# A minibinder on the helical face of an Rrf2 regulator

The surface covered by this binder is a mostly helical patch on a bacterial Rrf2 family transcriptional regulator. It combines polar residues near the N-terminus, a phenylalanine flanked by lysines, and a region where a glutamate lies near hydrophobic side chains.

Target sequence: MQLHNTTQYAIRILSYLTQQEGDSVNYLLSAKEIAERLEIPYKFLTKIMGELTKAGFVTSIRGREGGYELKKSASEIKISDILDVFNDPLHEEQCILGIGFCNKVNKCALHDQWMQPKTLIEQMFKETTLEQIANQGTKV

The starting minibinder, 66 residues long: PLPFSEDEIRDAWAEAVREDGSLLKIARYPADMIELFELFLHRHPEEVRGRTAEEAMRLFLRWFND

Folding the sequences together gives this model.
């Protein structure tokens, strides 16, 4: 089980912006600079940033000194909020065995054993903030 | 749910790569392109309504290159 690649890119981008804000960067970060630093293909990055801008997580400033910065405080952004922007299916009722829709009525063989670990993962996504991730000092 | 099957999406991507070899720069990560296409379908349902997967892929690639 893995986050969608688009969600992974978004988390890495937002974490990087959060870290740079804490390091007192004196100018806005360009899409090209972010893409180069995070090793994300430039066109992918601009589309991911477009979605983050529409969702109100980042601000795009045009012009010679243009670039991106966080719009929302990193303490207000939960990982689940990012999943919602990119329609990541971890919040969907999906079978862990891949048989399709799975619930109390249409259970797969692992449904009951899966529900406790799934709930813990969902709770982690709802409780973990972007600030916590950026401050834990791990690579992005 | 998406309007196209996984096979339809993969076939549409493969045909797009055949038609435009410049996509090979990004074809190294075809799963990333497919995920972004799926997000595009979710965000633009009226633009792809009634279209084939190949037609929707062409709309997506115009959006992607914009």
């Amino acid at each position: 089980m893995q986050l969608h690649n688009t969600t992974q890119y978004a988390i890495r981008i937002l974490s990087y912006l959060t870290q740079q804000e804490g390091d007192s960067v004196n100018y806005l970060l360009s899409a090209k600079e972010i893409a180069e630093r995070l090793e994300i293909p430039y066109k992918f990055l601009t589309k991911i940033m477009g979605e983050l801008t529409k969702a109100g997580f980042v601000t795009s400033i045009r012009g010679r000194e243009g670039g991106y910065e966080l719009k929302k405080s990193a303490s207000e952004i939960k990982i689940s909020d990012i999943l919602d922007v990119f329609n990541d299916p971890l919040h969907e009722e999906q079978c862990i065995l891949g048989i399709g829709f799975c619930n109390k009525v249409n259970k797969c063989a692992l449904h009951d054993q899966w529900m406790q670990p799934k709930t813990l993962i969902e709770q982690m996504f709802k409780e973990t903030t972007l600030e916590q991730i950026a401050n834990q000092g791990t690579k992005v | 749910p998406l309007p196209f099957s996984e096979d339809e999406i993969r076939d549409a991507w493969a045909e797009a790569v055949r038609e435009d070899g410049s996509l090979l720069k990004i074809a190294r990560y075809p799963a990333d392109m497919i995920e972004l296409f799926e997000l595009f379908l979710h965000r633009h349902p009226e633009e792809v309504r009634g279209r084939t997967a190949e037609e929707a892929m062409r709309l997506f690639l115009r959006w992607f290159n914009d």

Binder helix 3 runs across the patch, from target Asn5 and Tyr9, past Phe44, to Glu51, Phe86 and Asn87. The end of binder helix 4 meets target Lys43, Phe44 and Lys47. All structures here are computed, and every statement about binding rests on a prediction rather than a measurement.

Each design is made from, and compared with, the best design so far, called the parent.

## Helix 3 at the target's N-terminus

Asp32→Ser leaves predicted binding about the same. In the parent, the aspartate hydrogen-bonds to target Asn5 and Tyr9 and rests against them and Phe44. The shorter serine keeps only the Phe44 contact, while binder Tyr29 picks up target Pro41. Either those hydrogen bonds add little or the new packing offsets their loss. The parent keeps Asp32.

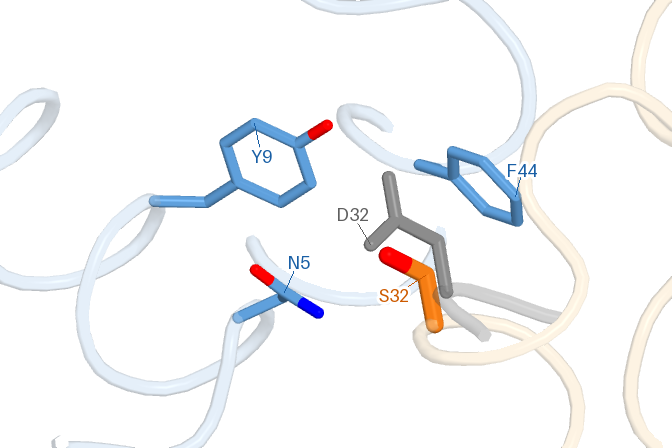
Asp32→Ser, with the old side chain in gray, the new one in orange, and target Asn5, Tyr9 and Phe44 in blue. In every panel, a dashed line is a polar contact in that particular model; a bond that most other predictions lack is treated as absent in the text.

## The end of helix 4 and the surface around target Lys47

With Trp63→Tyr + Asp66→Leu, predicted binding is much weaker. The parent's Trp63 lies against target Lys47 and hydrogen-bonds to it through the binder backbone, while Asp66 only grazes that lysine. The mutant cannot be placed reliably on the target, so there are no new contacts to read, and this design alone cannot assign the loss to either mutation.

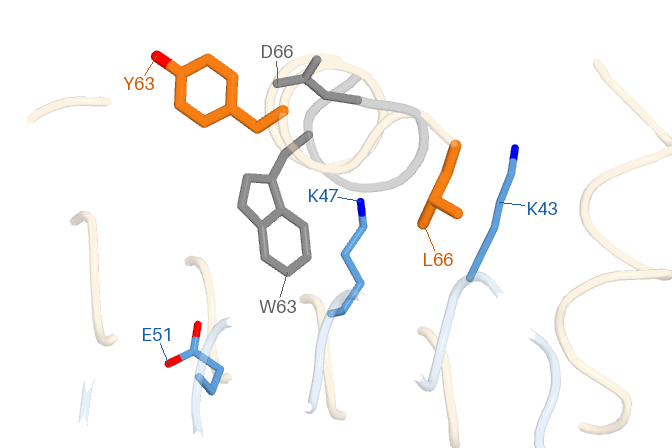
Trp63→Tyr + Asp66→Leu, shown with target Lys43, Lys47 and Glu51.

Arg43→Ala + Trp63→Tyr is predicted to be damaging. Binder Arg43 forms a salt bridge with target Glu51 and a hydrogen bond to the backbone of target Val85, and an alanine side chain can supply neither. That is a plausible cost, but the modelled placement is again uncertain, and the tryptophan beside target Lys47 changes too.

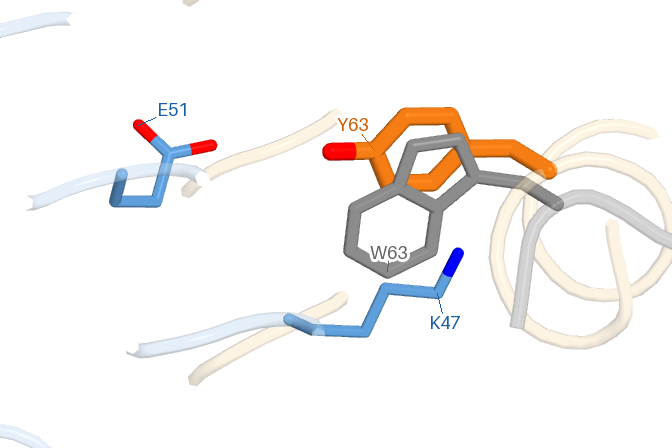
The Trp63→Tyr mutation of this pair, with target Lys47 and Glu51.

Phe64→Asp weakens predicted binding. The phenylalanine nestles against target Lys43, Phe44 and Lys47, whereas aspartate holds no lasting contact. The binder shifts: its Ile26 meets target Lys43 and Phe44 and its Tyr29 reaches Phe44, while its His42 and Trp63 lose their packing against target Asn87 and Lys47, respectively. An acid might seem a natural partner for lysines, but their long hydrocarbon stems also offer a nonpolar surface, which is probably what the ring uses.

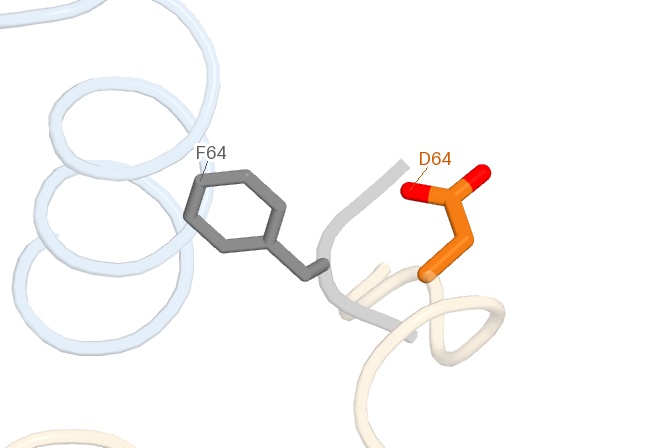
Phe64→Asp, with the old binder laid onto the new pose and no target residue near enough to draw.

Predicted binding is also weaker with Phe64→Leu. Leucine still touches target Lys43 but no longer reaches Phe44 or Lys47, and a new hydrogen bond from binder His42 to target Asn87 does not make up the difference. Hydrophobicity alone seems insufficient here; the size and flat shape of the ring probably matter.

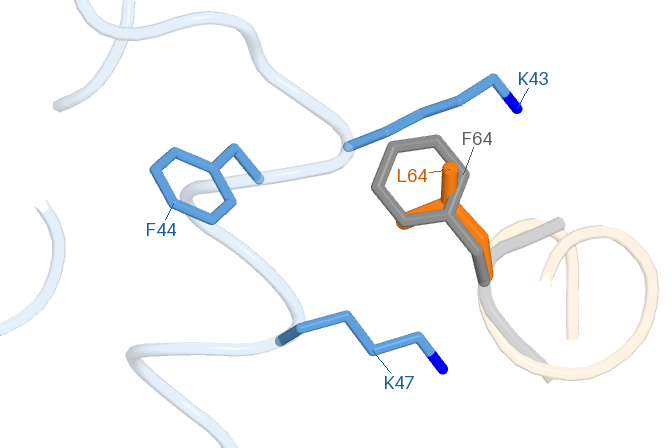
Phe64→Leu beside target Lys43, Phe44 and Lys47.

On its own, Trp63→Tyr is predicted to be tolerated, with little net change. Tyrosine preserves the packing and backbone hydrogen bond to target Lys47 and adds a hydrogen bond to target Glu51. Elsewhere, binder Tyr29 gains target Pro41 and Phe44, binder Glu35 bonds to target Thr6, and binder Leu36 loses target Lys47.

This result suggests that the earlier paired losses come from Asp66→Leu and Arg43→Ala, either in themselves or in combination with the tyrosine. The starting design remains the parent.

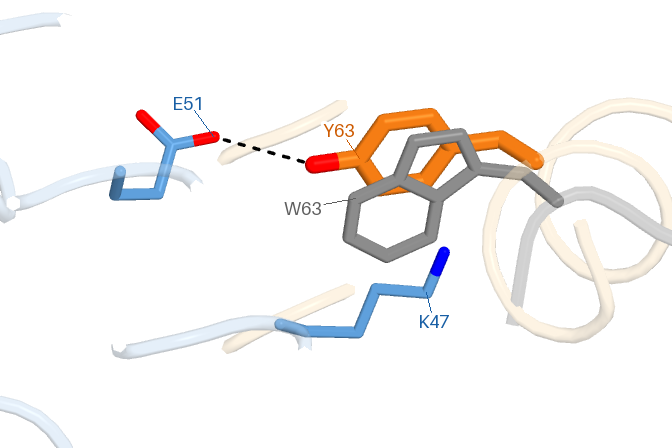
Trp63→Tyr as a single mutation, with target Lys47 and Glu51.

## Along helix 3, between target Asn5 and Asn87

Ala31→Gln + His42→Arg makes predicted binding stronger, and both mutations pass into the new parent. Position 31 only brushes target Asn5 before and after, and arginine leans on target Asn87 as histidine does. Binder Glu35 gains a hydrogen bond to target Thr6, while binder Phe64 loses touch with target Lys47. These small shifts do not clearly explain the gain or single out either mutation.

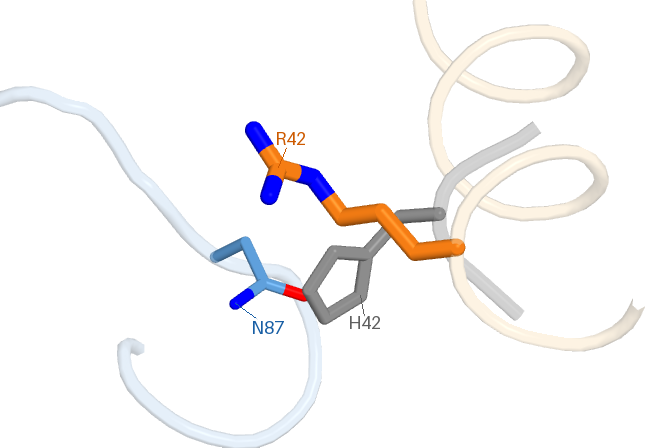
His42→Arg next to target Asn87.

Arg43→Trp is predicted to be damaging. Tryptophan keeps a hydrogen bond to the backbone of target Val85 and lies against target Glu51 and Phe86, but the salt bridge to Glu51 is gone. Other binder residues adjust: Leu39 trades target Glu51 for Thr6, Glu35 loses its hydrogen bond to target Thr6, and Leu36 leaves target Lys47. The likely costs are the missing charge and a bulky ring that unsettles the helix's fit, so Arg43 stays.

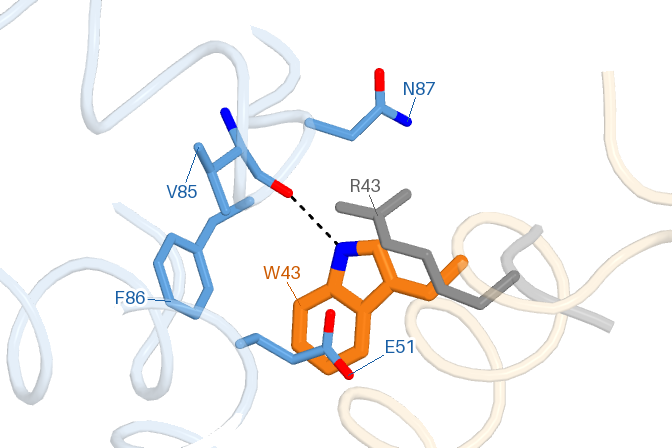
Arg43→Trp among target Glu51, Val85, Phe86 and Asn87.

For Leu36→Phe + Asn65→Asp, predicted binding is stronger, and this design becomes the parent. Leucine touches target Phe44 and Lys47; phenylalanine keeps these and extends to Thr6 and Ile48. At binder position 65, the asparagine's hydrogen bond to target Lys43 gives way to one from the aspartate's backbone, and binder Phe64 regains target Lys47. The larger ring probably fills the space more completely, and a negative charge may suit the nearby lysines, but the contributions cannot be separated.

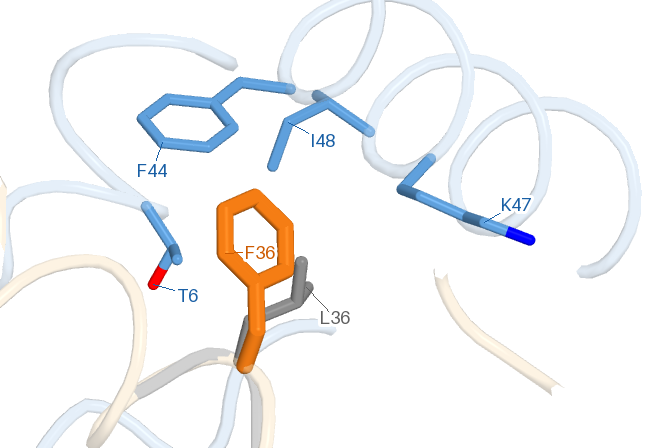
Leu36→Phe with target Thr6, Phe44, Lys47 and Ile48.

## Helices 3 and 4 outside the contact surface

Glu54→Arg leaves predicted binding essentially unchanged. Neither side chain makes a persistent target contact from this position in helix 4, which may be why even a charge reversal has so little effect. The mutation is not carried forward.

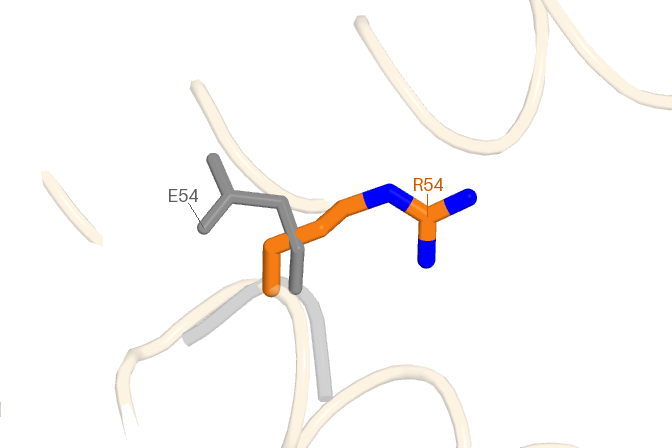
Glu54→Arg, with no target residue close enough to be shown.

Ile34→Leu is likewise predicted to be tolerated, without a gain, and the parent stands. Position 34 lies between interface residues in the sequence of helix 3, yet neither isoleucine nor leucine engages the target steadily. A helix turns about 100 degrees per residue, so sequence neighbours can face quite different surroundings.

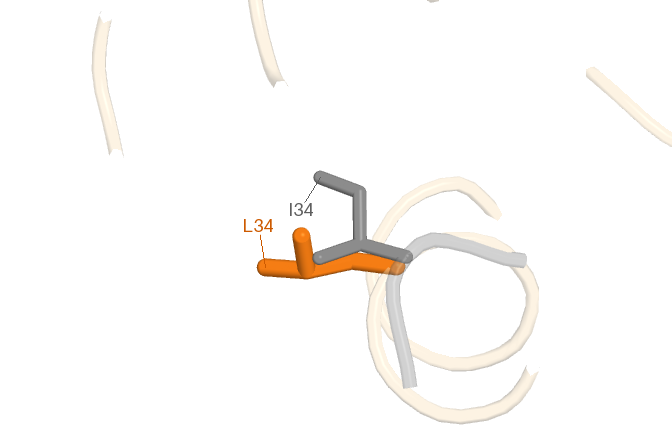
Ile34→Leu, with no target residue within drawing distance.

## Helix 2 and the following loop, near target Phe44

Predicted binding is weaker after Tyr29→Ala. In the current parent, this loop tyrosine covers target Pro41 and Phe44, and alanine reaches neither. Hydrogen bonds also disappear between binder Glu35 and target Thr6, and between the backbone of binder Asp65 and target Lys43. The ring may therefore both bury nonpolar surface and steady the binder's position. It is retained.

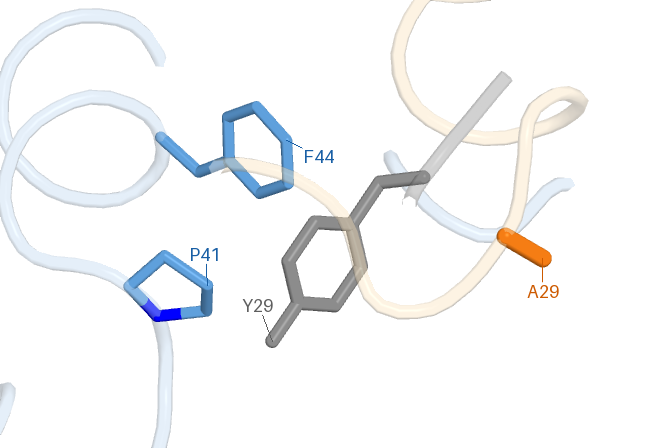
Tyr29→Ala opposite target Pro41 and Phe44.

Ile26→Tyr is predicted to be advantageous and joins the parent. From helix 2, isoleucine only skims target Phe44, while the longer tyrosine settles against it. As this is a single mutation, the gain belongs to position 26. A reasonable reading is that tyrosine further encloses a target ring already bordered by binder Tyr29, Met33, Phe36 and Phe64.

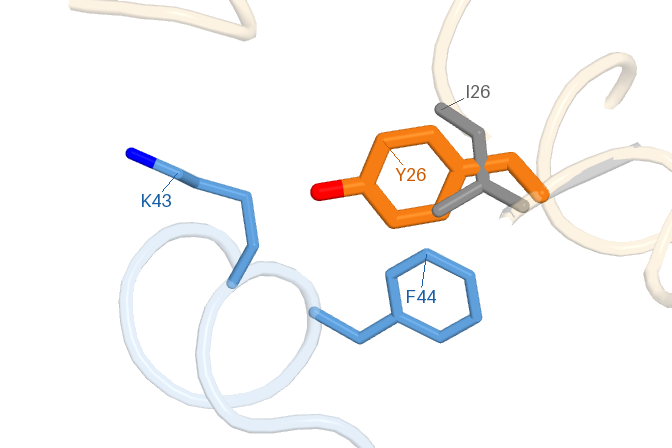
Ile26→Tyr with target Lys43 and Phe44.

## Helix 3 beside target Phe86

Leu39→Lys gives weaker predicted binding and is dropped. Like leucine, lysine lies against target Glu51 and Phe86, and it adds a hydrogen bond to the backbone of target Val85. No salt bridge to Glu51 appears. The contacts alone do not explain the loss, though partly burying a charge may cost more in lost hydration than the hydrogen bond returns.

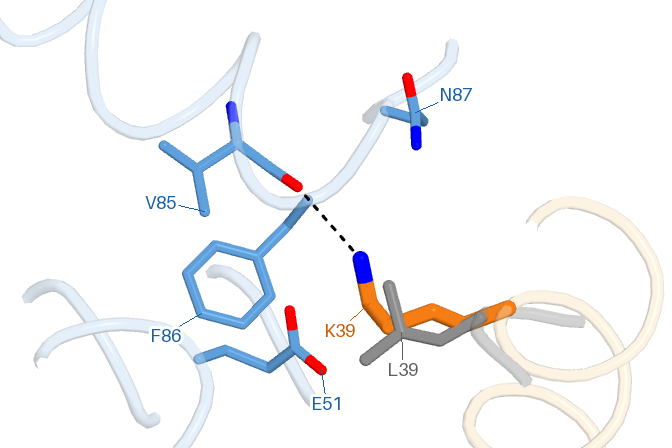
Leu39→Lys among target Glu51, Val85, Phe86 and Asn87.

## The side chains surrounding target Phe44

Tyr29→Met + Phe36→Met is predicted to be damaging. Met29 still touches target Pro41 and Phe44, and Met36 keeps target Phe44, Lys47 and Ile48 but loses Thr6. Binder Asp65 exchanges its backbone hydrogen bond to target Lys43 for a salt bridge. With most contacts surviving, flexible methionines may simply fit less snugly than rigid rings. Either mutation could be responsible, and neither is kept.

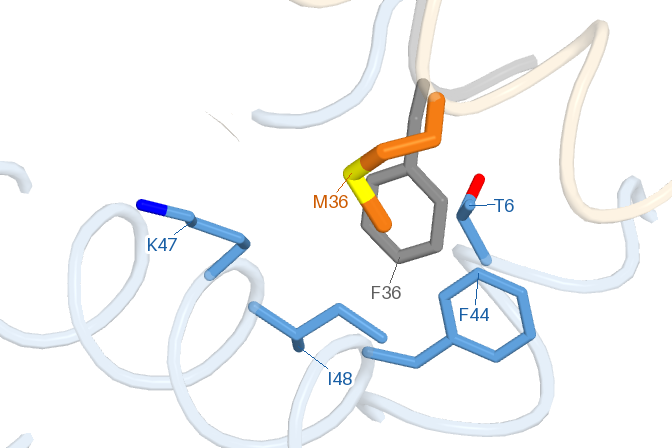
Phe36→Met with target Thr6, Phe44, Lys47 and Ile48.

With Phe64→Tyr, predicted binding is much weaker. Tyrosine touches target Lys43, Phe44 and Lys47 just as phenylalanine does, and its backbone even hydrogen-bonds to those lysines. Nothing in these contacts accounts for so large a loss. The added hydroxyl may be poorly accommodated, but that is conjecture.

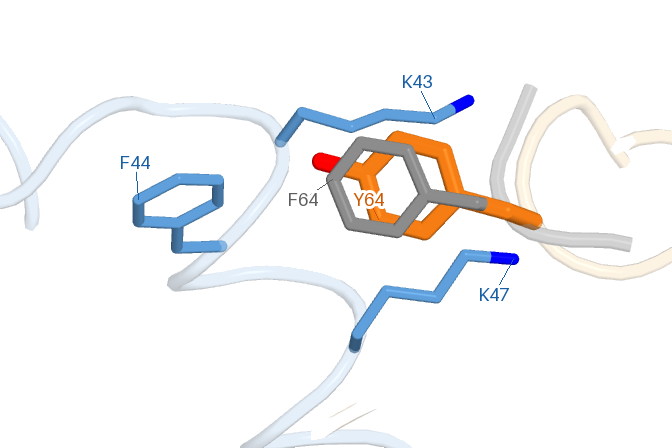
Phe64→Tyr beside target Lys43, Phe44 and Lys47.

Gln31→His + Phe64→Gln is predicted to be severely damaging. The parent's Gln31 is only at the fringe of target Asn5, whereas its Phe64 sits against target Lys43, Phe44 and Lys47. No dependable arrangement of the mutant complex emerges. The other results at position 64 make the lost ring the likelier cause, although histidine may contribute.

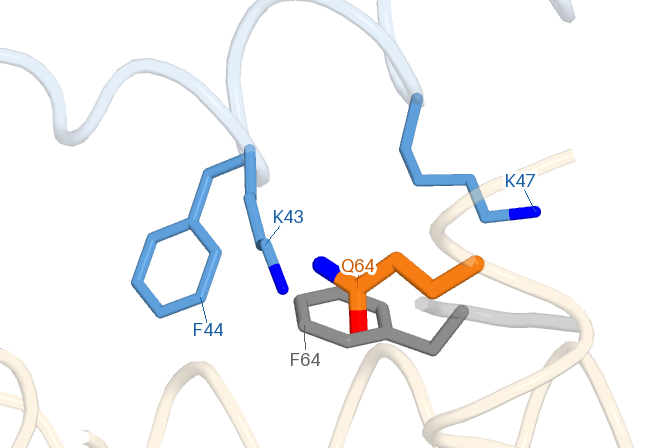
Phe64→Gln, shown with target Lys43, Phe44 and Lys47.

Tyr29→Gly + Asp32→Leu greatly weakens predicted binding, so the parent again stands. Glycine gives up the tyrosine's contacts with target Pro41 and Phe44 and may loosen the loop. Leucine touches target Asn5, Thr6, Tyr9 and Phe44 but lacks the aspartate's hydrogen bonds to Asn5 and Tyr9, although binder Glu35 gains one to target Asn5. The loss fits the earlier alanine result at position 29, and a nonpolar leucine against polar groups may add to it.

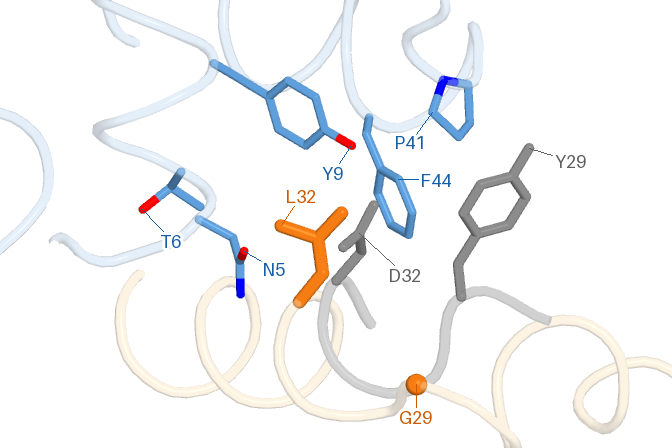
Tyr29→Gly + Asp32→Leu with target Asn5, Thr6, Tyr9, Pro41 and Phe44.

## Helix 1 and the rim at target Asn87

Asp11→Ala + Arg42→His leaves predicted binding about level and is not adopted. Position 11, in helix 1, has no regular target contact with either side chain, and histidine rests on target Asn87 as arginine does. Unless the mutations offset each other, arginine is not essential here, which is a reason not to credit it alone for the earlier gain from Ala31→Gln + His42→Arg.

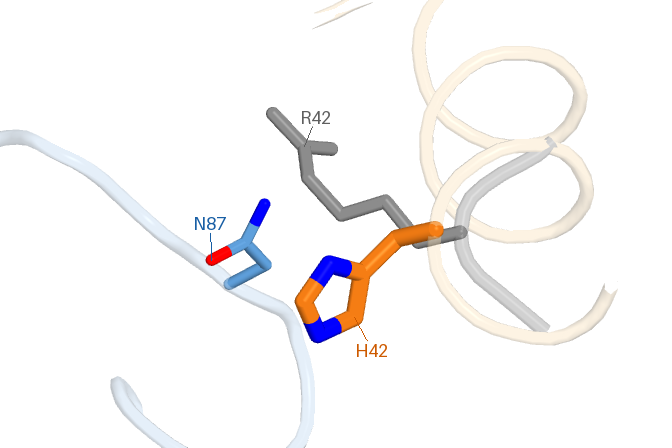
Arg42→His next to target Asn87.

## The whole interface

The best design carries Ile26→Tyr + Ala31→Gln + Leu36→Phe + His42→Arg + Asn65→Asp. Its predicted binding is much stronger than that of the starting design, and its interface is modelled with confidence.

Its sequence: PLPFSEDEIRDAWAEAVREDGSLLKYARYPQDMIEFFELFLRRHPEEVRGRTAEEAMRLFLRWFDD

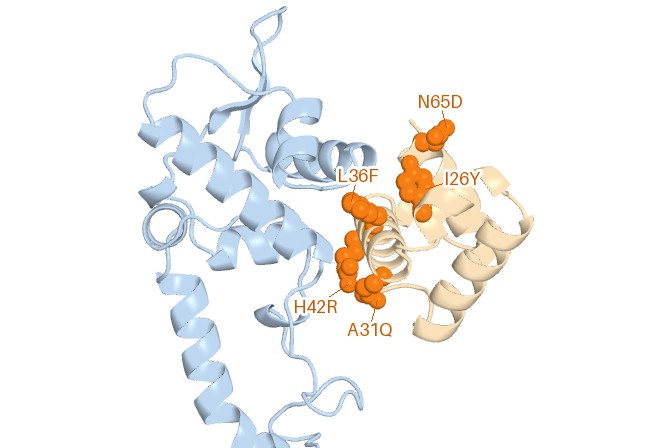
The whole final complex, with the target in pale blue, the binder in pale orange, and side chains that differ from the start as orange spheres.

The predictions favor a binder that surrounds target Phe44 with aromatic side chains. Single mutations support tyrosine at binder positions 26 and 29 and phenylalanine at 64. Phenylalanine at 36, reaching target Thr6 and Ile48, is also favored, though only paired mutations test it. Position 64 looks especially strict, since aspartate, leucine and even tyrosine all weaken predicted binding.

Near target Glu51 and Phe86, the predictions favor a nonpolar leucine at binder position 39 and a salt-bridging arginine at 43. Binder Asp32 and Glu35 supply hydrogen bonds near the target's N-terminus, although serine is tolerated at 32. The backbones of binder Trp63 and Asp65 engage target Lys47 and Lys43, and tyrosine can stand in at 63. Binder positions 11, 34, 42 and 54 appear to accept the alternatives tried.

The changes to avoid, on these predictions, are trimming the rings that face target Phe44, putting lysine at binder position 39, and trading the charge of binder Arg43 for bulk. An extra modelled hydrogen bond is not enough reason to give up a nonpolar side chain that already fits.